Substitutions in a minibinder against a mycobacterial nucleic acid-binding protein

The target was a nucleic acid-binding protein from Mycobacterium, possibly a single domain of it: MTTCPVRAALHARVPELAHDLIEIVAVARDPGRRAKVAVRARIPGVNPVGACIGWGGLRIGDVEKRLHGERVSIVAYDPDPATYVTSAIAVPSATAHITDPTHHEIRVCVDAGDYPRALGKCGHNLRLAGELTHFHIQLQANTDPAPTPDTASPQLVAAH

The starting design, our first baseline, was a 68-residue minibinder: MSSSSDSIVEAMVDELYERAEQSDKEDQISILKEIISILEERLEKYGNKEIADELNSWKVILRKIASQ

Modelled complex:
């Protein structure tokens, strides 16, 4: 039975999927808008994310065209949930700490400037990452102030 | 300005693989060997990890098909 159009498009375009060198672990979608796809290698030494993306994004671009413009993000699966969830959020500053392993709760901290990107419009990025990974993700801005110049006490700032 | 040589080579590889998919096993093996030869030449010239990763994938695929 045909299942997911995103899976089908990837299998049609990515030879490594067609030949079982890599596999799709999970898919989370807003149909017609965007998807996240978690992949992993079945064969040591094969790069699962790179295989799906292709040189200069040529492969993933073809997949998105077949899906009529649905945006597809490829996520590296990892058995370590902290690594997997940070990959799913896909924001460079993201770090993750499991807060309740029994109930699959995890906190993701990002730099304040990255918070809108980590959340996504209407929260879509965070929601899809949670659906993909099966974690309840608590997104938190790291408010460690990037040192904004402190004009209140030049001596304190300049003591450096 | 023409597309980069990477884009041209990837298009060649894609076209060859599409042809292989429509071919019998003997022709598939021959075409996959051609893809590997193209990428080996390119790896030698440019020494790029992305090319090496793709080359490894094609070698694994060839071995799987040849062992059928």
């Amino acid at each position: 039975m045909t299942t997911c159009p995103v899976r089908a498009a990837l299998h049609a375009r990515v030879p490594e999927l067609a030949h079982d060198l890599i596999e799709i672990v999970a898919v989370a979608r807003d149909p017609g808008r965007r998807a996240k796809v978690a992949v992993r290698a079945r064969i040591p030494g094969v790069n699962p994310v790179g295989a799906c993306i292709g040189w200069g994004g040529l492969r993933i671009g073809d997949v998105e065209k077949r899906l009529h413009g649905e945006r597809v993000s490829i996520v590296a699966y990892d058995p370590d949930p902290a690594t997997y969830v940070t990959s799913a959020i896909a924001v460079p500053s993201a770090t993750a700490h499991i807060t309740d392993p029994t109930h699959h709760e995890i906190r993701v901290c990002v730099d304040a400037g990255d918070y809108p990107r980590a959340l996504g419009k209407c929260g879509h990025n965070l929601r899809l990452a949670g659906e993909l990974t099966h974690f309840h993700i608590q997104l938190q801005a790291n408010t460690d102030p990037a040192p904004t110049p402190d004009t209140a006490s030049p001596q304190l700032v300049a003591a450096h | 300005m023409s597309s980069s040589s990477d884009s041209i080579v990837e298009a060649m590889v894609d076209e060859l693989y599409e042809r292989a998919e429509q071919s019998d096993k003997e022709d598939q093996i021959s075409i996959l060997k051609e893809i590997i030869s193209i990428l080996e030449e390119r790896l030698e010239k440019y020494g790029n990890k992305e090319i090496a990763d793709e080359l490894n994938s094609w070698k694994v695929i060839l071995r799987k098909i040849a062992s059928q």

Every structure and binding outcome here came from computation rather than experiment.

Design 1. Benchmarked against the baseline, E54P ranked lower for predicted binding. In the binder's third helix, E54 had hydrogen-bonded to target W55 and rested against it. Proline kept the touch but lost the bond, and may also have strained the helix.

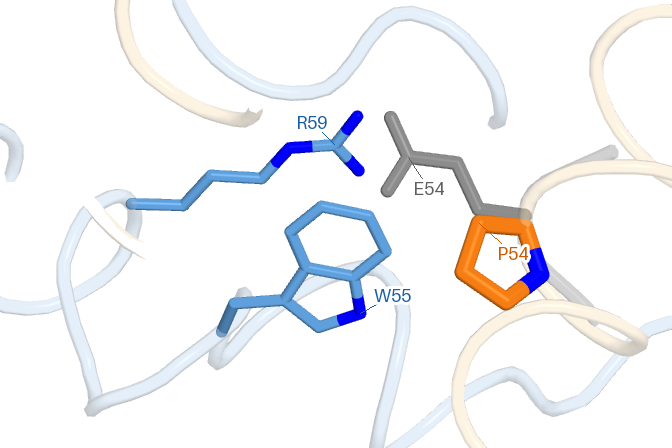
E54P beside target W55 and R59, with the old side chain gray, the new one orange and target residues blue. Here and below, any dashes link polar atoms that lie close in one sampled model; some don't hold up in repeat predictions, and the text doesn't count them.

Design 2. L39Y, in the second helix, was predicted to make the binder bind much worse. Leucine had packed against target W55, whereas the variant could not be placed reliably. The larger, more polar tyrosine may not have fitted that space.

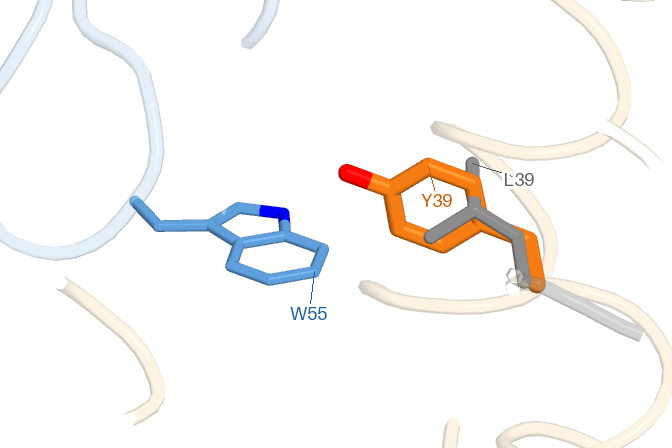
L39Y overlaid on the baseline pose, near target W55.

Design 3. With S7V, in the first helix, predicted binding strength held about steady. Serine had made no consistent contact, and valine reached target L58. That hydrophobic pairing apparently added little, and we kept the baseline.

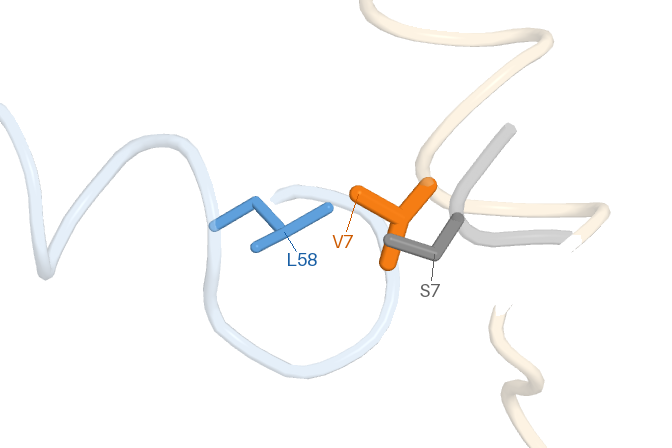
S7V beside target L58.

Design 4. Against the baseline, I61W ranked far lower for predicted binding. This third-helix isoleucine had nestled against target P15, H19 and L21. Tryptophan left the binding arrangement uncertain, suggesting that its broad ring did not match the shape of the site.

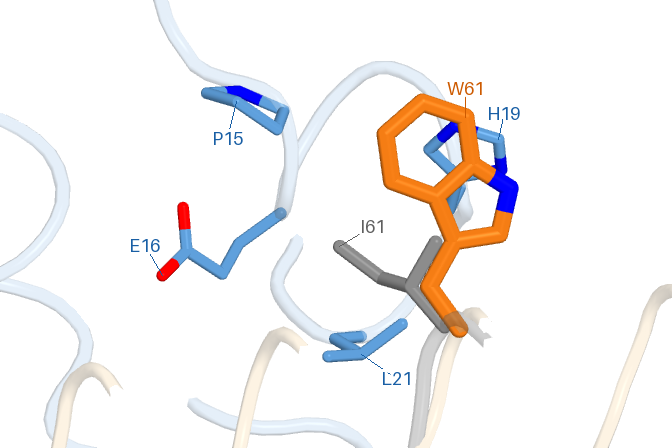
I61W overlaid on the baseline pose, with target P15, E16, H19 and L21.

Design 5. K64P made the modelled binding much worse. Lysine, late in the third helix, had leaned on target L21, and the variant had no dependable docked position. Proline lacks the backbone hydrogen a helix needs, so distortion may have mattered more than the lysine itself.

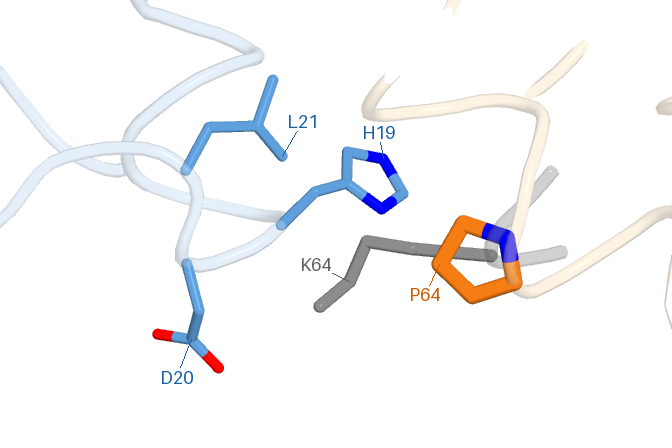
K64P overlaid on the baseline pose, with target H19, D20 and L21.

Design 6. For D53T, predicted binding strength shrank. The third-helix aspartate had both touched and hydrogen-bonded to N47, in a target loop. Threonine only touched it, so the missing bond was a plausible cause.

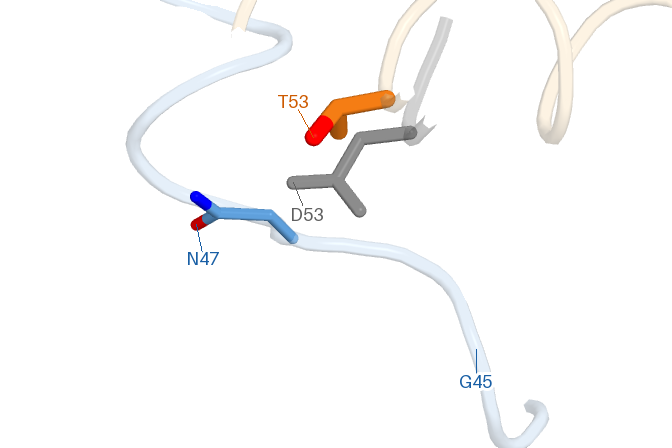
D53T beside target G45 and N47.

Design 7. D14E ranked about level with the baseline for predicted binding. The first-helix aspartate had formed a salt bridge with target R13. The longer glutamate preserved it and also packed against the arginine, without clear benefit, so D14 stayed.

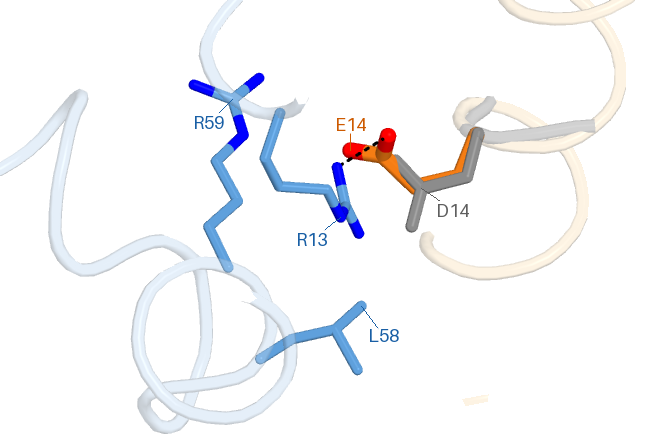
D14E with target R13, L58 and R59.

Design 8. E54V, in the third helix, was predicted to make the binder bind worse. Like proline, valine touched target W55 without hydrogen-bonding to it. Binder D53 also let go of target N47. Binder E10 gained contacts with target G54 and the W55 backbone, and binder D14 packed against target R13, but these did not compensate. Both replacements at position 54 suggested a need for a polar side chain.

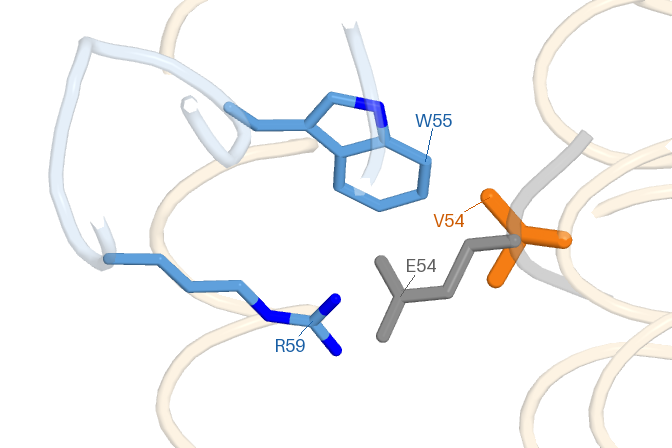
E54V beside target W55 and R59.

Design 9. With I51W and D53S together in the third helix, predicted binding strength persisted. Tryptophan packed against target W55, which isoleucine had only grazed, and serine exchanged aspartate's contacts with target N47 for a hydrogen bond to its backbone. Binder N48 also reached target W55, while binder D14 added packing on target R13 and a salt bridge to target R59. We could not separate the substitutions' effects, and kept neither.

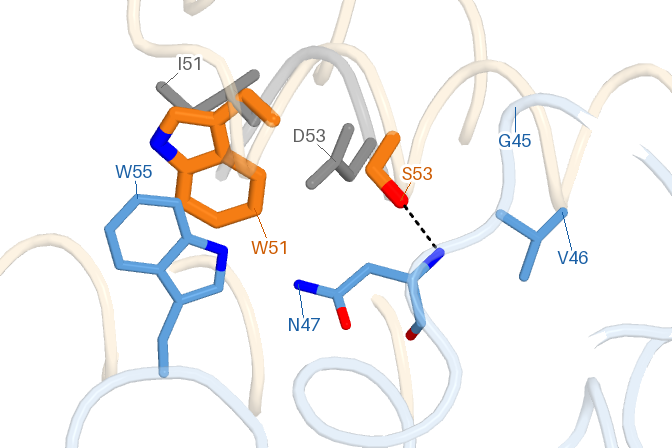
I51W and D53S with target G45, V46, N47 and W55.

Design 10. Compared with the baseline, L39A ranked far lower for predicted binding. Removing most of the second-helix leucine that met target W55 left no trustworthy model of the complex. Since larger and smaller side chains had both fared badly, leucine probably supplied a close fit, perhaps supporting the binder's own fold too.

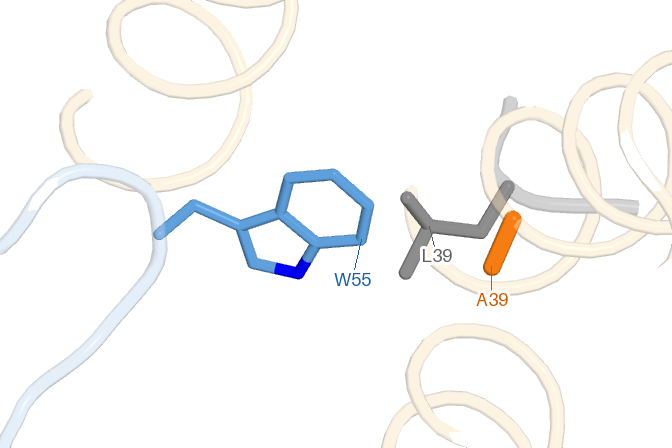
L39A overlaid on the baseline pose, near target W55.

Design 11. E50F was predicted to make the binder bind better. Glutamate, early in the third helix, had scarcely reached target W55, while phenylalanine packed against it. An aromatic ring plausibly covered that tryptophan better than a charged group could. This became the baseline.

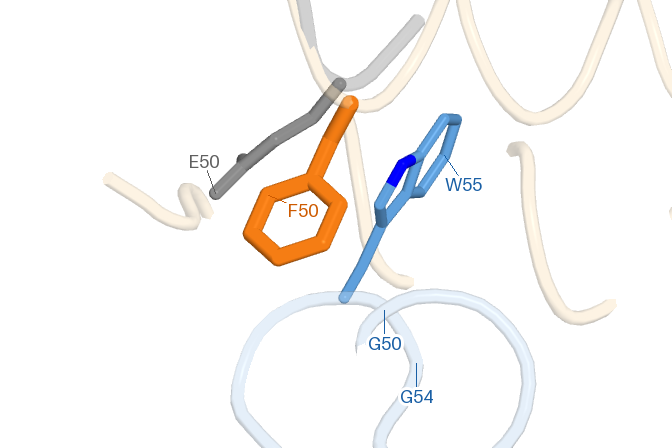
E50F with target G50, G54 and W55.

Design 12. With D14F, predicted binding strength grew. The first helix gave up a salt bridge to target R13 and laid a ring against it instead, a pairing that can suit arginine's flat, charged end. Binder S7 also reached target L58 and binder E21 hydrogen-bonded to target H19, while binder D53 lost its packing on target N47. The gain may therefore have been partly indirect. We carried D14F forward.

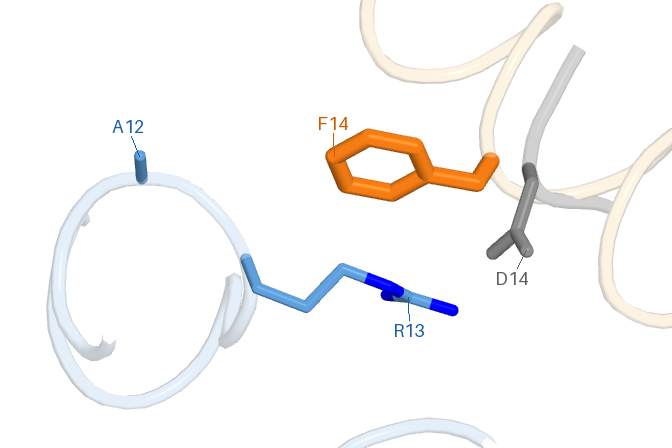
D14F beside target A12 and R13.

Design 13. M1P ranked about equally with the baseline for predicted binding. Methionine, at the binder's loose end, had no lasting contact, and proline only brushed target W55. The position seemed peripheral, and the baseline stood.

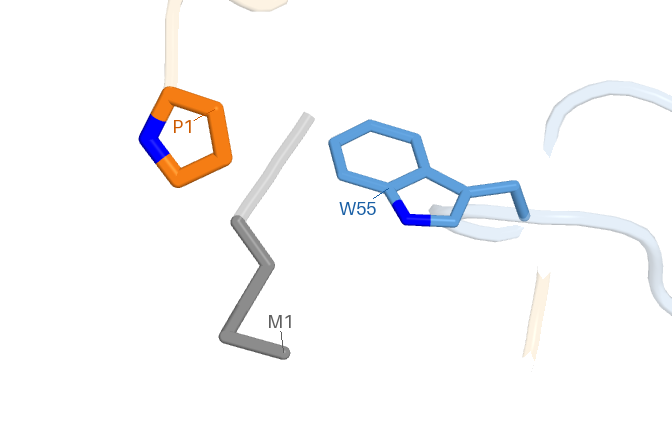
M1P near target W55, with the earlier binder overlaid on the new pose.

Design 14. Together, E10D and N56F were predicted to make the binder bind better. In the first helix, aspartate retained glutamate's salt bridge to target R13 and packing on target L58, but lost the bridge to target R59 and sat near the similarly charged target D62. In the third helix, phenylalanine replaced a hydrogen bond to the backbone of target G45 with packing on G45 and V46. Binder D53 regained packing on target N47, and binder Y17 lost its hydrogen bond to target H19. Covering the nonpolar loop was an attractive explanation, but neither substitution was tested alone. Both entered the baseline.

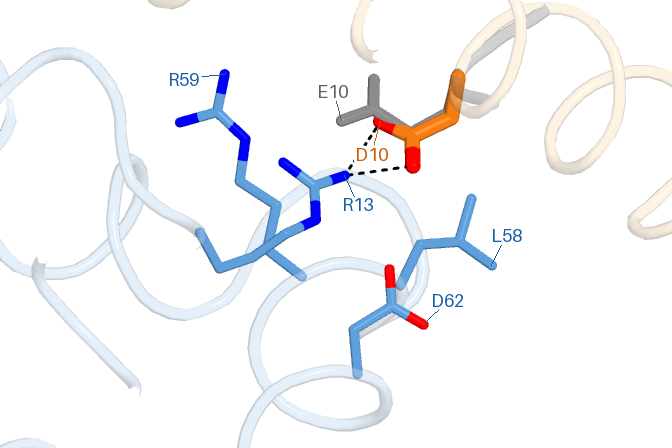
E10D with target R13, L58, R59 and D62.

Design 15. For S57N, in the third helix, predicted binding strength stayed about the same. Asparagine preserved serine's hydrogen bond and packing with target E16, and also reached target L21 and V46. Binder K64 picked up target L21, while binder D53 lost packing on target N47. Either polar residue apparently served, and we kept serine.

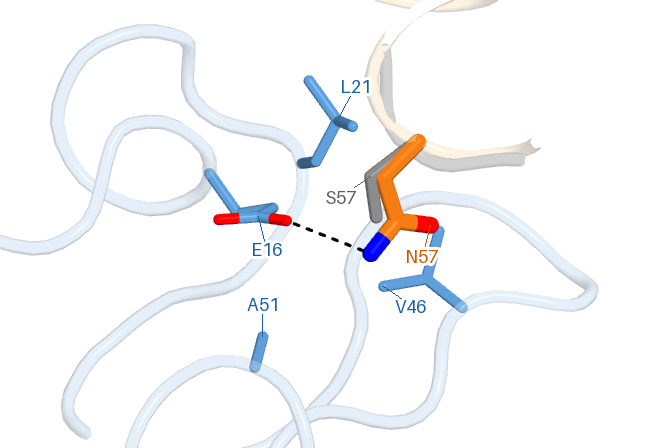
S57N with target E16, L21, V46 and A51.

Design 16. Benchmarked against the baseline, I61L ranked far lower for predicted binding. Even this isomer of the third-helix isoleucine, which had fitted against target P15, H19 and L21, left the complex poorly defined. Taken with tryptophan, it suggested that shape mattered here beyond hydrophobicity alone.

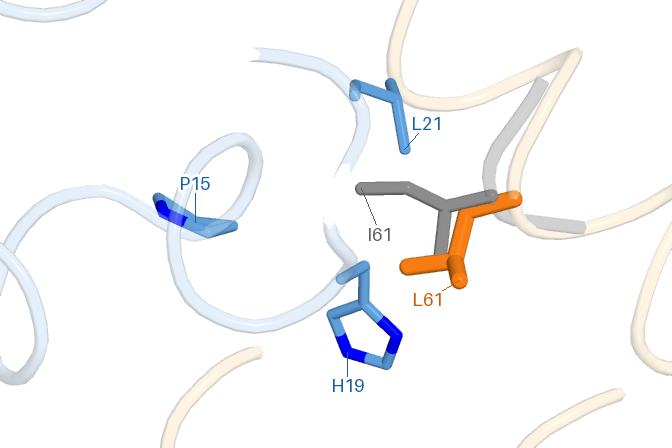
I61L overlaid on the baseline pose, with target P15, H19 and L21.

Design 17. F50D was predicted to make the binder bind no differently, or nearly so. The third-helix phenylalanine had covered target G50, G54 and W55, whereas aspartate only skimmed W55. The contacts did not explain this tolerance, though later substitutions might have made the ring dispensable. F50 stayed.

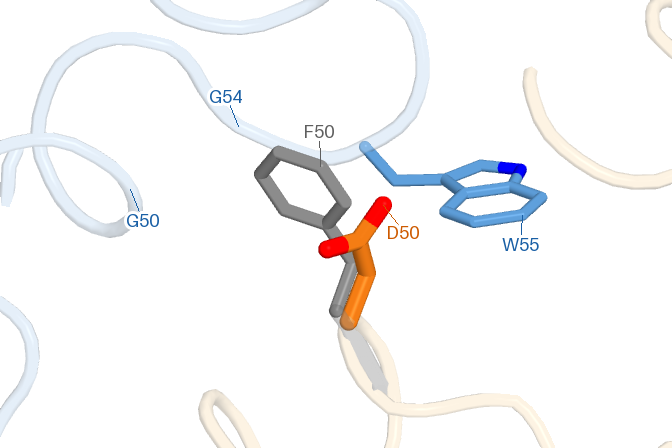
F50D with target G50, G54 and W55.

Design 18. With K45R and F50D combined, predicted binding strength held roughly level. Neither lysine nor arginine engaged the target consistently from the second helix. Aspartate again gave up most of phenylalanine's packing, while binder D10 gained contact with target W55. The result matched F50D alone, and we kept neither substitution.

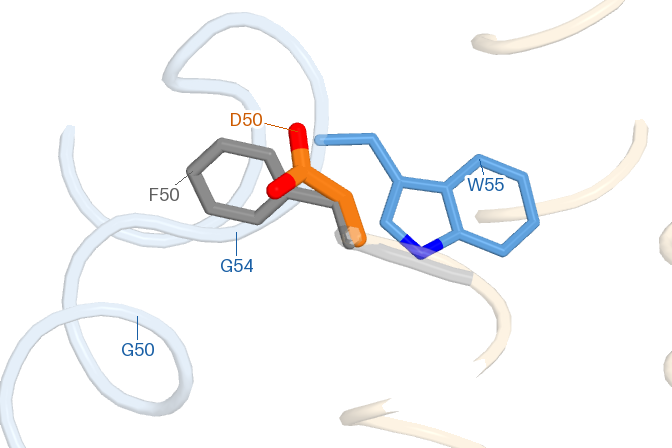
F50D in the double variant, with target G50, G54 and W55.

Design 19. F50V ranked about level with the baseline for predicted binding. Valine still met target W55 from the third helix, but no longer reached target G50 or G54. As with aspartate, losing the ring seemed to cost little at this stage, and the baseline stood.

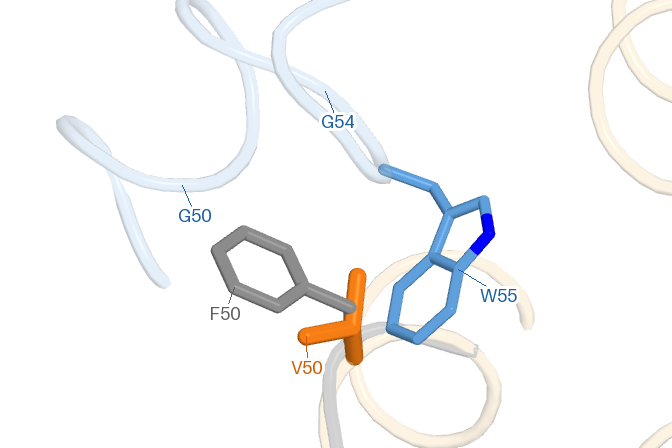
F50V with target G50, G54 and W55.

The best overall was design 14, carrying E10D, D14F, E50F and N56F. It ranked far above the start for predicted binding, with a confidently modelled interface.

Its sequence was: MSSSSDSIVDAMVFELYERAEQSDKEDQISILKEIISILEERLEKYGNKFIADELFSWKVILRKIASQ

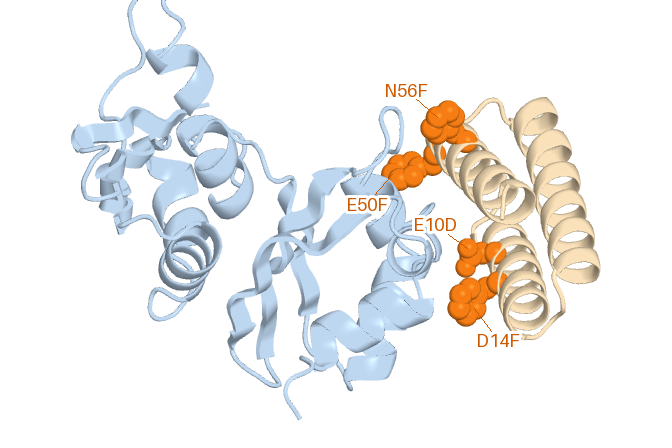
The final complex, with the target pale blue, the binder pale orange and the side chains changed from the start as orange spheres.

So what did this target want? Above all, the predictions favored retaining binder I61, against target P15, H19 and L21, and binder L39, which initially met target W55. Neither tolerated the changes of size or shape we tried. They also favored hydrogen-bonding side chains on the third helix: E54, which began on target W55 and ended in a salt bridge to target R59, D53 at target N47, and serine or asparagine at 57 facing target E16.

Around these, the predictions favored phenylalanine at binder position 14 against target R13, and F56 over target G45 and V46, although the latter was tested only with D10. Binder F50 helped when introduced but later proved replaceable. Binder Y17, W58 and V60 added packing around target P15, H19, L21 and I43, but were never varied.

The changes to avoid, by these predictions, were proline within the third helix, reshaping positions 39 or 61, and giving up polar contacts at 53 or 54. Extra contacts alone, as at positions 7 and 57, did not ensure better predicted binding.